The starting design was a helical minibinder of 92 residues, with its first two helices laid against a largely loop-built surface of a MarR family transcriptional regulator from Methanomicrobiales.

Target sequence: MYDLVSFVGRGGVRRRVIKGLIKPNSPTDLAKQLDIERSTVSRVILELAEKGLVECLTPDSRMGRYYRTTEIGRKVIDVIEGKGE

Starting binder sequence: DVMSDIRELIVSILILIPKEDKDDIEDVLGKYHEQFVDLSDKGDYKGIRKALEDFKKEVKSLLKEVKDEKARKKLLEALDKGAKEVEKALSQ

Here is the predicted structure of the unmutated complex.
Amino acid sequence: MYDLVSFVGRGGVRRRVIKGLIKPNSPTDLAKQLDIERSTVSRVILELAEKGLVECLTPDSRMGRYYRTTEIGRKVIDVIEGKGE
Amino acid sequence: DVMSDIRELIVSILILIPKEDKDDIEDVLGKYHEQFVDLSDKGDYKGIRKALEDFKKEVKSLLKEVKDEKARKKLLEALDKGAKEVEKALSQ
Repeated sequence: MYDLVSFVGRGGVRRRVIKGLIKPNSPTDLAKQLDIERSTVSRVILELAEKGLVECLTPDSRMGRYYRTTEIGRKVIDVIEGKGE
Repeated sequence: DVMSDIRELIVSILILIPKEDKDDIEDVLGKYHEQFVDLSDKGDYKGIRKALEDFKKEVKSLLKEVKDEKARKKLLEALDKGAKEVEKALSQ
């Protein structure tokens, strides 16, 4: 838990991406919403997924991959924002 | 944001589609997703409402052909619930 909070808390892009996936979203749409390069958003999503903080809901869909913040990811967000962020 | 509700609607259907029904249903979902994005980028909310009505009719028709009765019921319910949320967002 503390390692995950530090990992997300150190990165402004990580924080924005994990919060932007509380509701299901795609890398393309999220990048547009955040005004961040799609490749950067995609890389951060994969980092967060590797840590179990977000999950791919549609791994086999030809429509592309939609992601959502996991329960653990939501707890990390709560810790970061509950501390006055 | 109406696109957030549209994404939730589409994803709620995607996660429930039986393997044998994926190709036809996903093709239609993809077509409408592109239309919704384009209309949203233009701020054309009347166009979004029209596309949503067309989406509901076409997707419902496909979902009724799903052979797995439990999956069919869940899919039709997800379509109805999700479409109502998009309609609320459009009503301002």

All structures and outcomes described here were computed, so they are plausible predictions that no measurement has verified.

On binder helix 1, I10, V11 and L14 covered a mostly nonpolar patch formed by target P24, L57, T58, M63 and Y66. Beside them, binder R7 hydrogen-bonded to target N25, lay against target Y66 and formed a salt bridge with target D29. On helix 2, binder L29 and H33 also met target M63, while binder D23, E26 and D27 gathered around target R62. Each candidate was made from the best design so far, called the baseline, and compared with it.

The first candidate combined the binder substitutions R7→F, D23→Q and D41→L, and predicted binding was greatly weakened. The original side chains had formed salt bridges with target D29, R62 and K32, respectively, and none of their replacements carried a charge. The binder could no longer be placed reliably on the target. Lost charge pairing was a plausible cause, but no single substitution could be blamed.

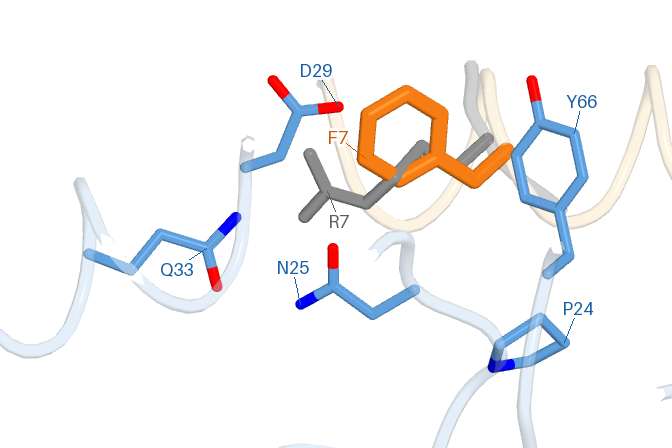
Binder R7→F, with the old side chain in gray, the new one in orange, and target P24, N25, D29, Q33 and Y66 in blue. Only one of the repeated predictions is pictured each time, with dashes for its possible hydrogen bonds; only those that persist from model to model count as bonds in the text.

After D27→E, the binder showed about the same predicted affinity as the baseline, which was kept. Glutamate preserved the charge but added a methylene group, and it did not hold the salt bridge to target R62. Binder E26 also lost its hydrogen bond to target S61, suggesting that neither interaction was essential.

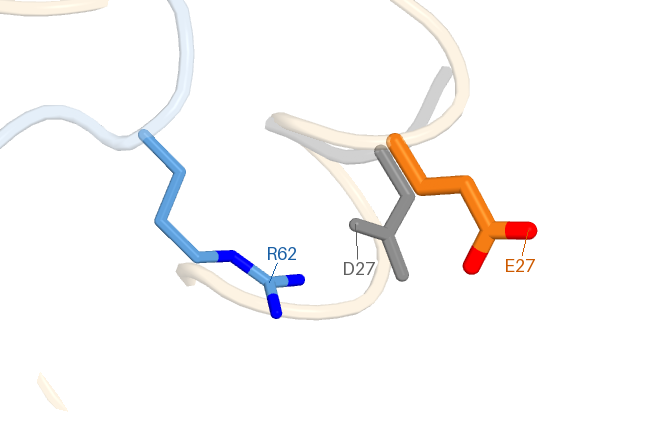
Binder D27→E beside target R62.

H33→Y was expected to improve binding. Like histidine, tyrosine rested against target M63, but it also hydrogen-bonded to target D29. Binder R7 gave up its salt bridge to that aspartate, and binder L14 lost touch with target Y66. A larger ring tipped with a hydroxyl probably suited this boundary between nonpolar and charged surface. This candidate became the baseline.

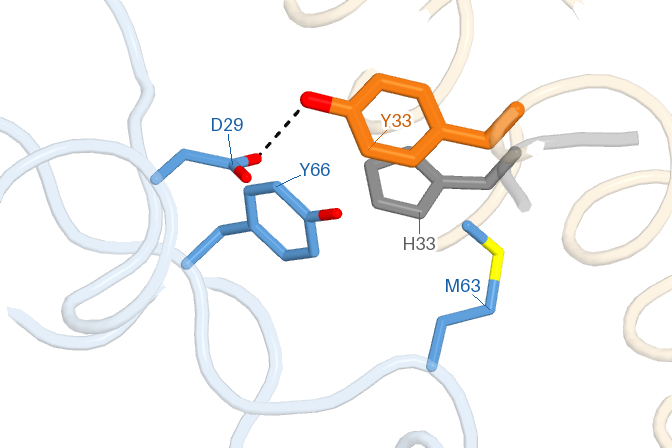
Binder H33→Y with target D29, M63 and Y66.

Together, E8→W, I15→V and G82→R stabilized the modelled complex, and all were carried forward. Glutamate at position 8 had touched only target P24, whereas tryptophan spread across target K23, P24 and R68. An indole ring can lie against both proline and the long hydrocarbon stems of basic residues, making it a plausible contributor, though this candidate did not isolate it. Binder position 15 still touched target L57, and position 82, on helix 4, made no lasting target contact.

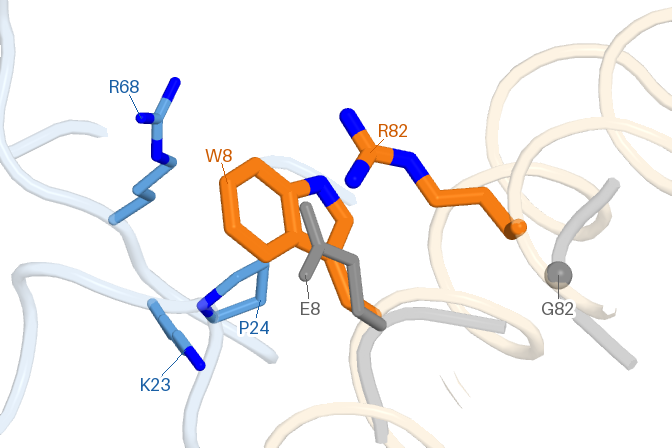
Binder E8→W and G82→R, with target K23, P24 and R68 drawn.

Once R7→E, Y33→H and L76→E were made, the predicted interaction was severely undermined. Binder E7 hydrogen-bonded to target Y66, but lost target N25 and brought a negative charge close to target D29. Binder H33 kept the contacts tyrosine had made, while binder W8 lost target R68 and binder L14 regained target Y66. Charge repulsion was a likely cost. Position 76 stayed out of the interface, although replacing its leucine with an acid might have disturbed the binder's own fold.

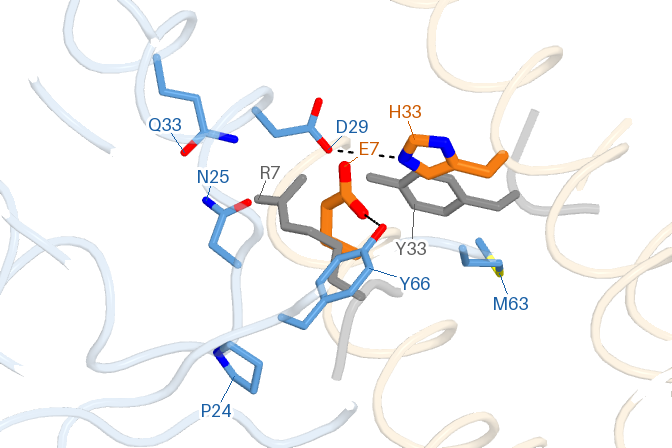
Binder R7→E and Y33→H among target P24, N25, D29, Q33, M63 and Y66.

With W8→P, computed binding fell far below the baseline. Proline retained contact with target P24 but did not reach target K23 or R68. It also lacks the backbone NH that a helix uses for hydrogen bonding, so the penalty may have combined a smaller contact surface with strain in helix 1.

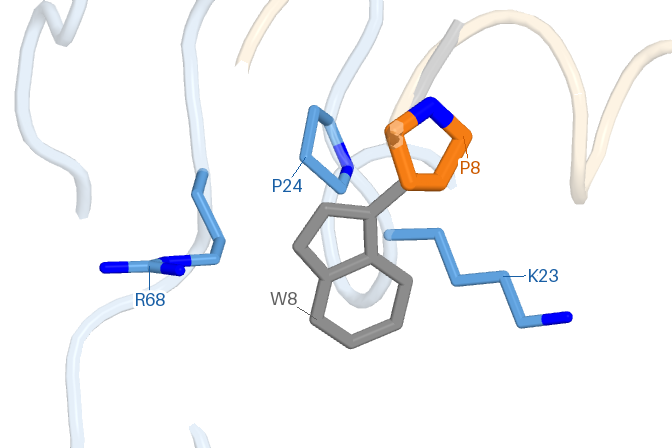
Binder W8→P with target K23, P24 and R68.

After S40→A, predicted affinity was roughly level with the baseline, and the substitution was not adopted. Neither side chain at this helix 2 position made steady contact with the target. Alanine generally favors helices more than serine does, but that brought no evident benefit here.

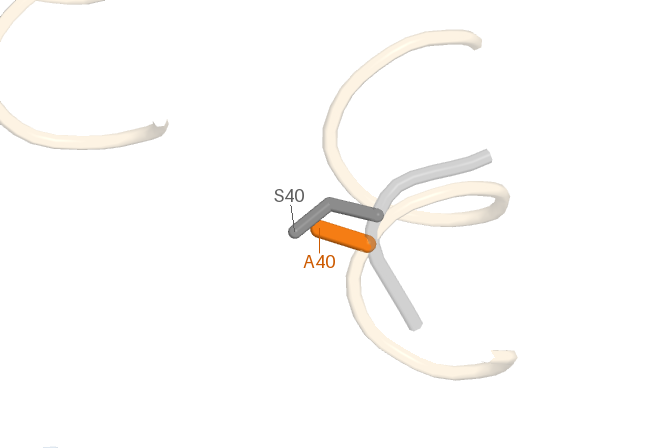
Binder S40→A, with no target residue near enough to draw.

For the candidate carrying D5→E, L14→A and D23→H, modelled binding deteriorated. Binder position 5 kept its salt bridge with target K23. Alanine at 14 still touched target M63 but fell short of target T58, and histidine at 23 met target R62 through a hydrogen bond and close contact, without the salt bridge. Elsewhere, binder E26 lost its hold on both the backbone and the charge of target R62, and binder Y33 parted from target M63. These indirect losses may have mattered as much as the local ones.

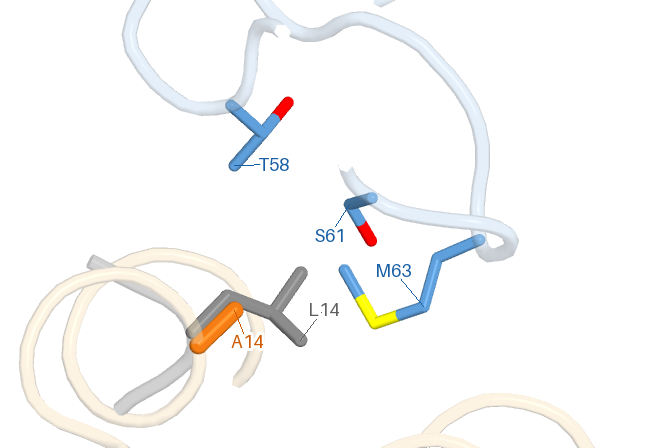
Binder L14→A with target T58, S61 and M63.

S4→R, V11→T and E26→R together were expected to weaken binding sharply. Binder S4 had only grazed target K23, but binder V11 had nestled among target P24, L57 and Y66, and binder E26 had engaged target S61 and R62. No dependable bound arrangement emerged, so the new contacts were unknown. A hydroxyl in the nonpolar patch and a positive charge facing the target's arginine were both reasonable suspects.

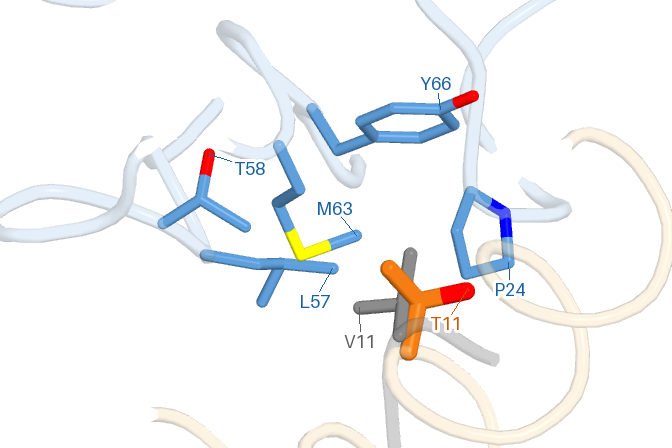
Binder V11→T among target P24, L57, T58, M63 and Y66.

The combination of W8→E, V15→I and Y33→H strongly destabilized the predicted complex. All three restored starting residues. Binder positions 15 and 33 kept their partners, but glutamate at 8 touched only target P24, and binder D5 lost its salt bridge with target K23. Renewed contact between binder L14 and target Y66 apparently did not compensate. The result was consistent with a need for broad coverage at position 8, although the other substitutions could have contributed.

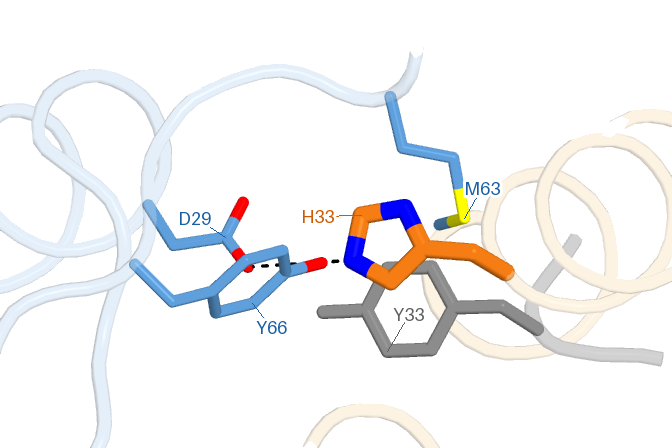
Binder Y33→H with target D29, M63 and Y66.

Once L79→F was made, the computed interaction was strengthened, giving a new baseline. Neither residue at this helix 4 position had a steady partner on the target. At the interface, binder E26 merely shifted from leaning on target S61 to leaning on target R62. The larger side chain might have adjusted how the binder's helices fitted together, but the contacts did not explain the gain.

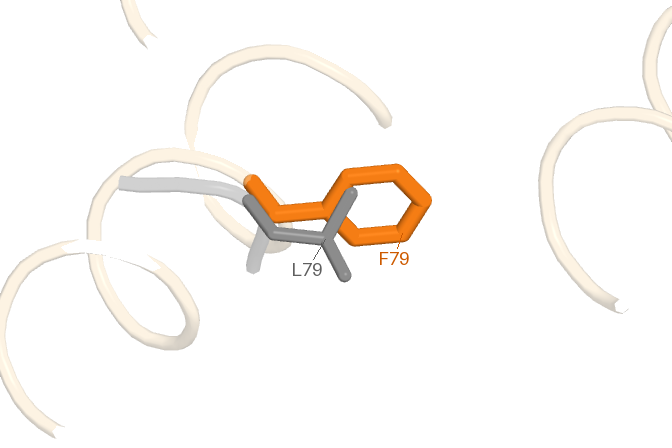
Binder L79→F, with no target residue close enough to show.

With K50→E, predicted binding was essentially unchanged, and the baseline stood. Position 50 lay on helix 3 and did not engage the target before or after. Reversing a charge probably mattered little where there was no partner to attract or repel.

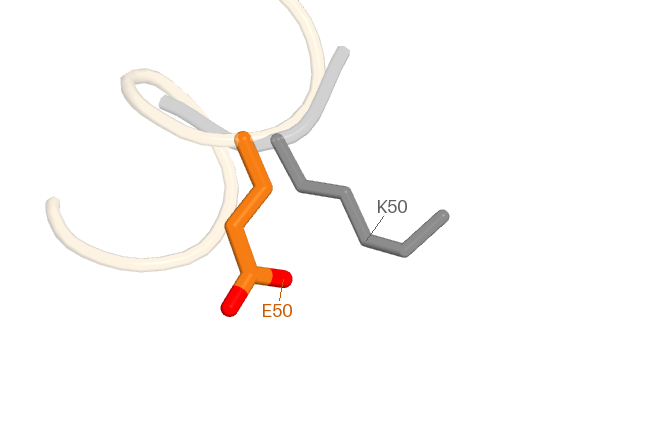
Binder K50→E, with no target residue within drawing range.

After V37→N, G43→K and E65→K, the binder showed a gain in predicted affinity, and this candidate became the baseline. The positions lay in helix 2, a loop and helix 3, respectively, and none held a persistent target contact in either form. Binder R7 did recover its salt bridge with target D29. That may have helped, but how it arose, and which substitution mattered, remained unclear.

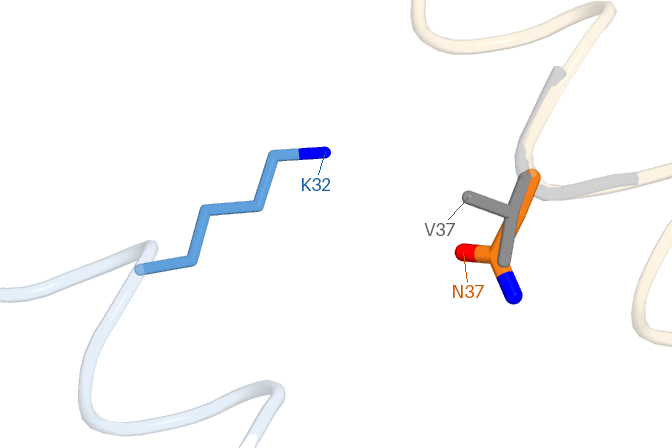
Binder V37→N near target K32.

For the D23→M candidate, modelled binding persisted about unchanged, and aspartate was retained. Methionine could not form the salt bridge with target R62, but the binder's backbone at position 23 still hydrogen-bonded to that arginine. Backbone contacts can survive a change of side chain, and the charge here appeared dispensable, perhaps because binder E26 and D27 remained nearby.

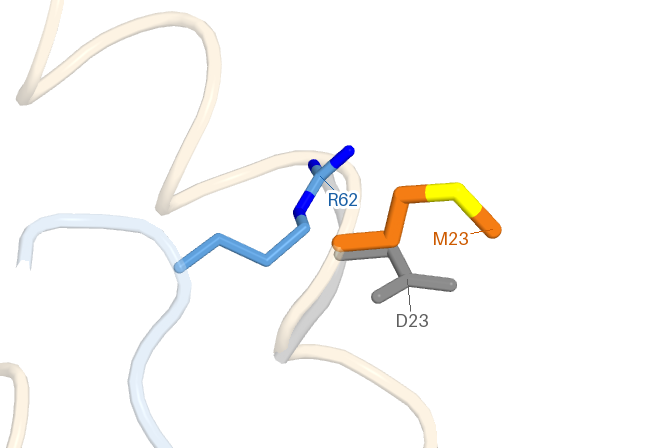
Binder D23→M beside target R62.

E26→A was expected to weaken binding greatly. Glutamate had hydrogen-bonded to target S61 and the backbone of target R62 while also pairing with that arginine's charge; alanine only brushed target M63. Binder K22 lost its hydrogen bond to the backbone of target D60, and binder D23, though now pressed against target R62, lost its own backbone bond to it. The salt bridge from binder R7 to target D29 went too. Since a single substitution did all this, E26 probably anchored helix 2 to the target loop.

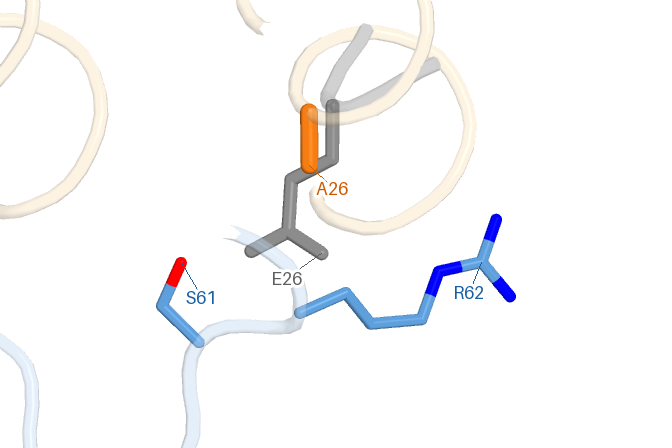
Binder E26→A with target S61 and R62.

W8→V destabilized the computed complex. Valine touched target K23 but not target P24 or R68. Binder R7 lost both its salt bridge with target D29 and its contact with target Y66, while binder Y33 settled against the aspartate. Being nonpolar was apparently not enough at position 8: like proline and glutamate, valine covered only part of the surface that tryptophan spanned.

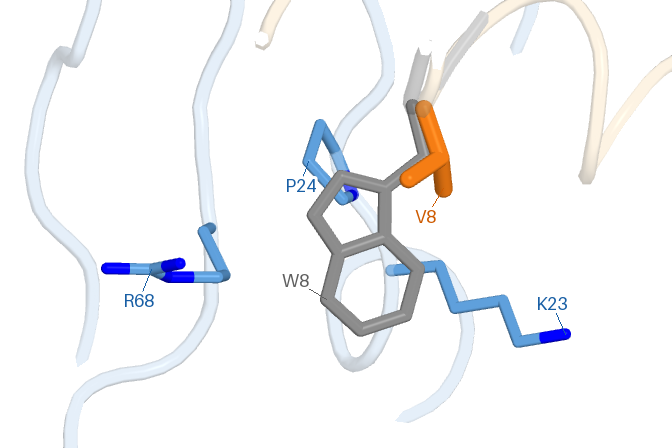
Binder W8→V with target K23, P24 and R68.

The best design overall was the baseline established by V37→N, G43→K and E65→K, which also carried H33→Y, E8→W, I15→V, G82→R and L79→F. It was predicted to bind far better than the starting design, and its interface was modelled with confidence.

Final binder sequence: DVMSDIRWLIVSILVLIPKEDKDDIEDVLGKYYEQFNDLSDKKDYKGIRKALEDFKKEVKSLLKKVKDEKARKKLLEAFDKRAKEVEKALSQ

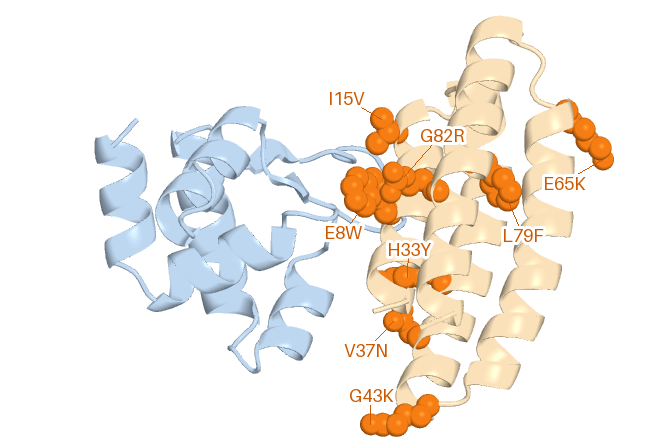
The whole final complex, with the target in pale blue, the binder in pale orange, and side chains that differ from the start as orange spheres.

For this target, the predictions favored a broad aromatic side chain at binder position 8, spanning target K23, P24 and R68, and a glutamate at binder position 26, gripping the loop at target S61 and R62. They preferred tyrosine to histidine at binder position 33, between target D29 and M63. The best design also kept nonpolar residues at binder positions 10, 11, 14, 15 and 29 over the patch around target L57, M63 and Y66, an arginine at 7 facing target N25 and D29, and an acid at 5 facing target K23, although none of these was tested alone. The acids at binder positions 23 and 27 each tolerated the single substitution tried, and some gains came from outside the interface.

The predictions most clearly disfavored proline or a small side chain at binder position 8 and removal of the carboxylate at 26. Less directly, because the evidence came from combined substitutions, they argued against an acid facing target D29, a base facing target R62, and alanine at binder position 14 or a polar residue at 11.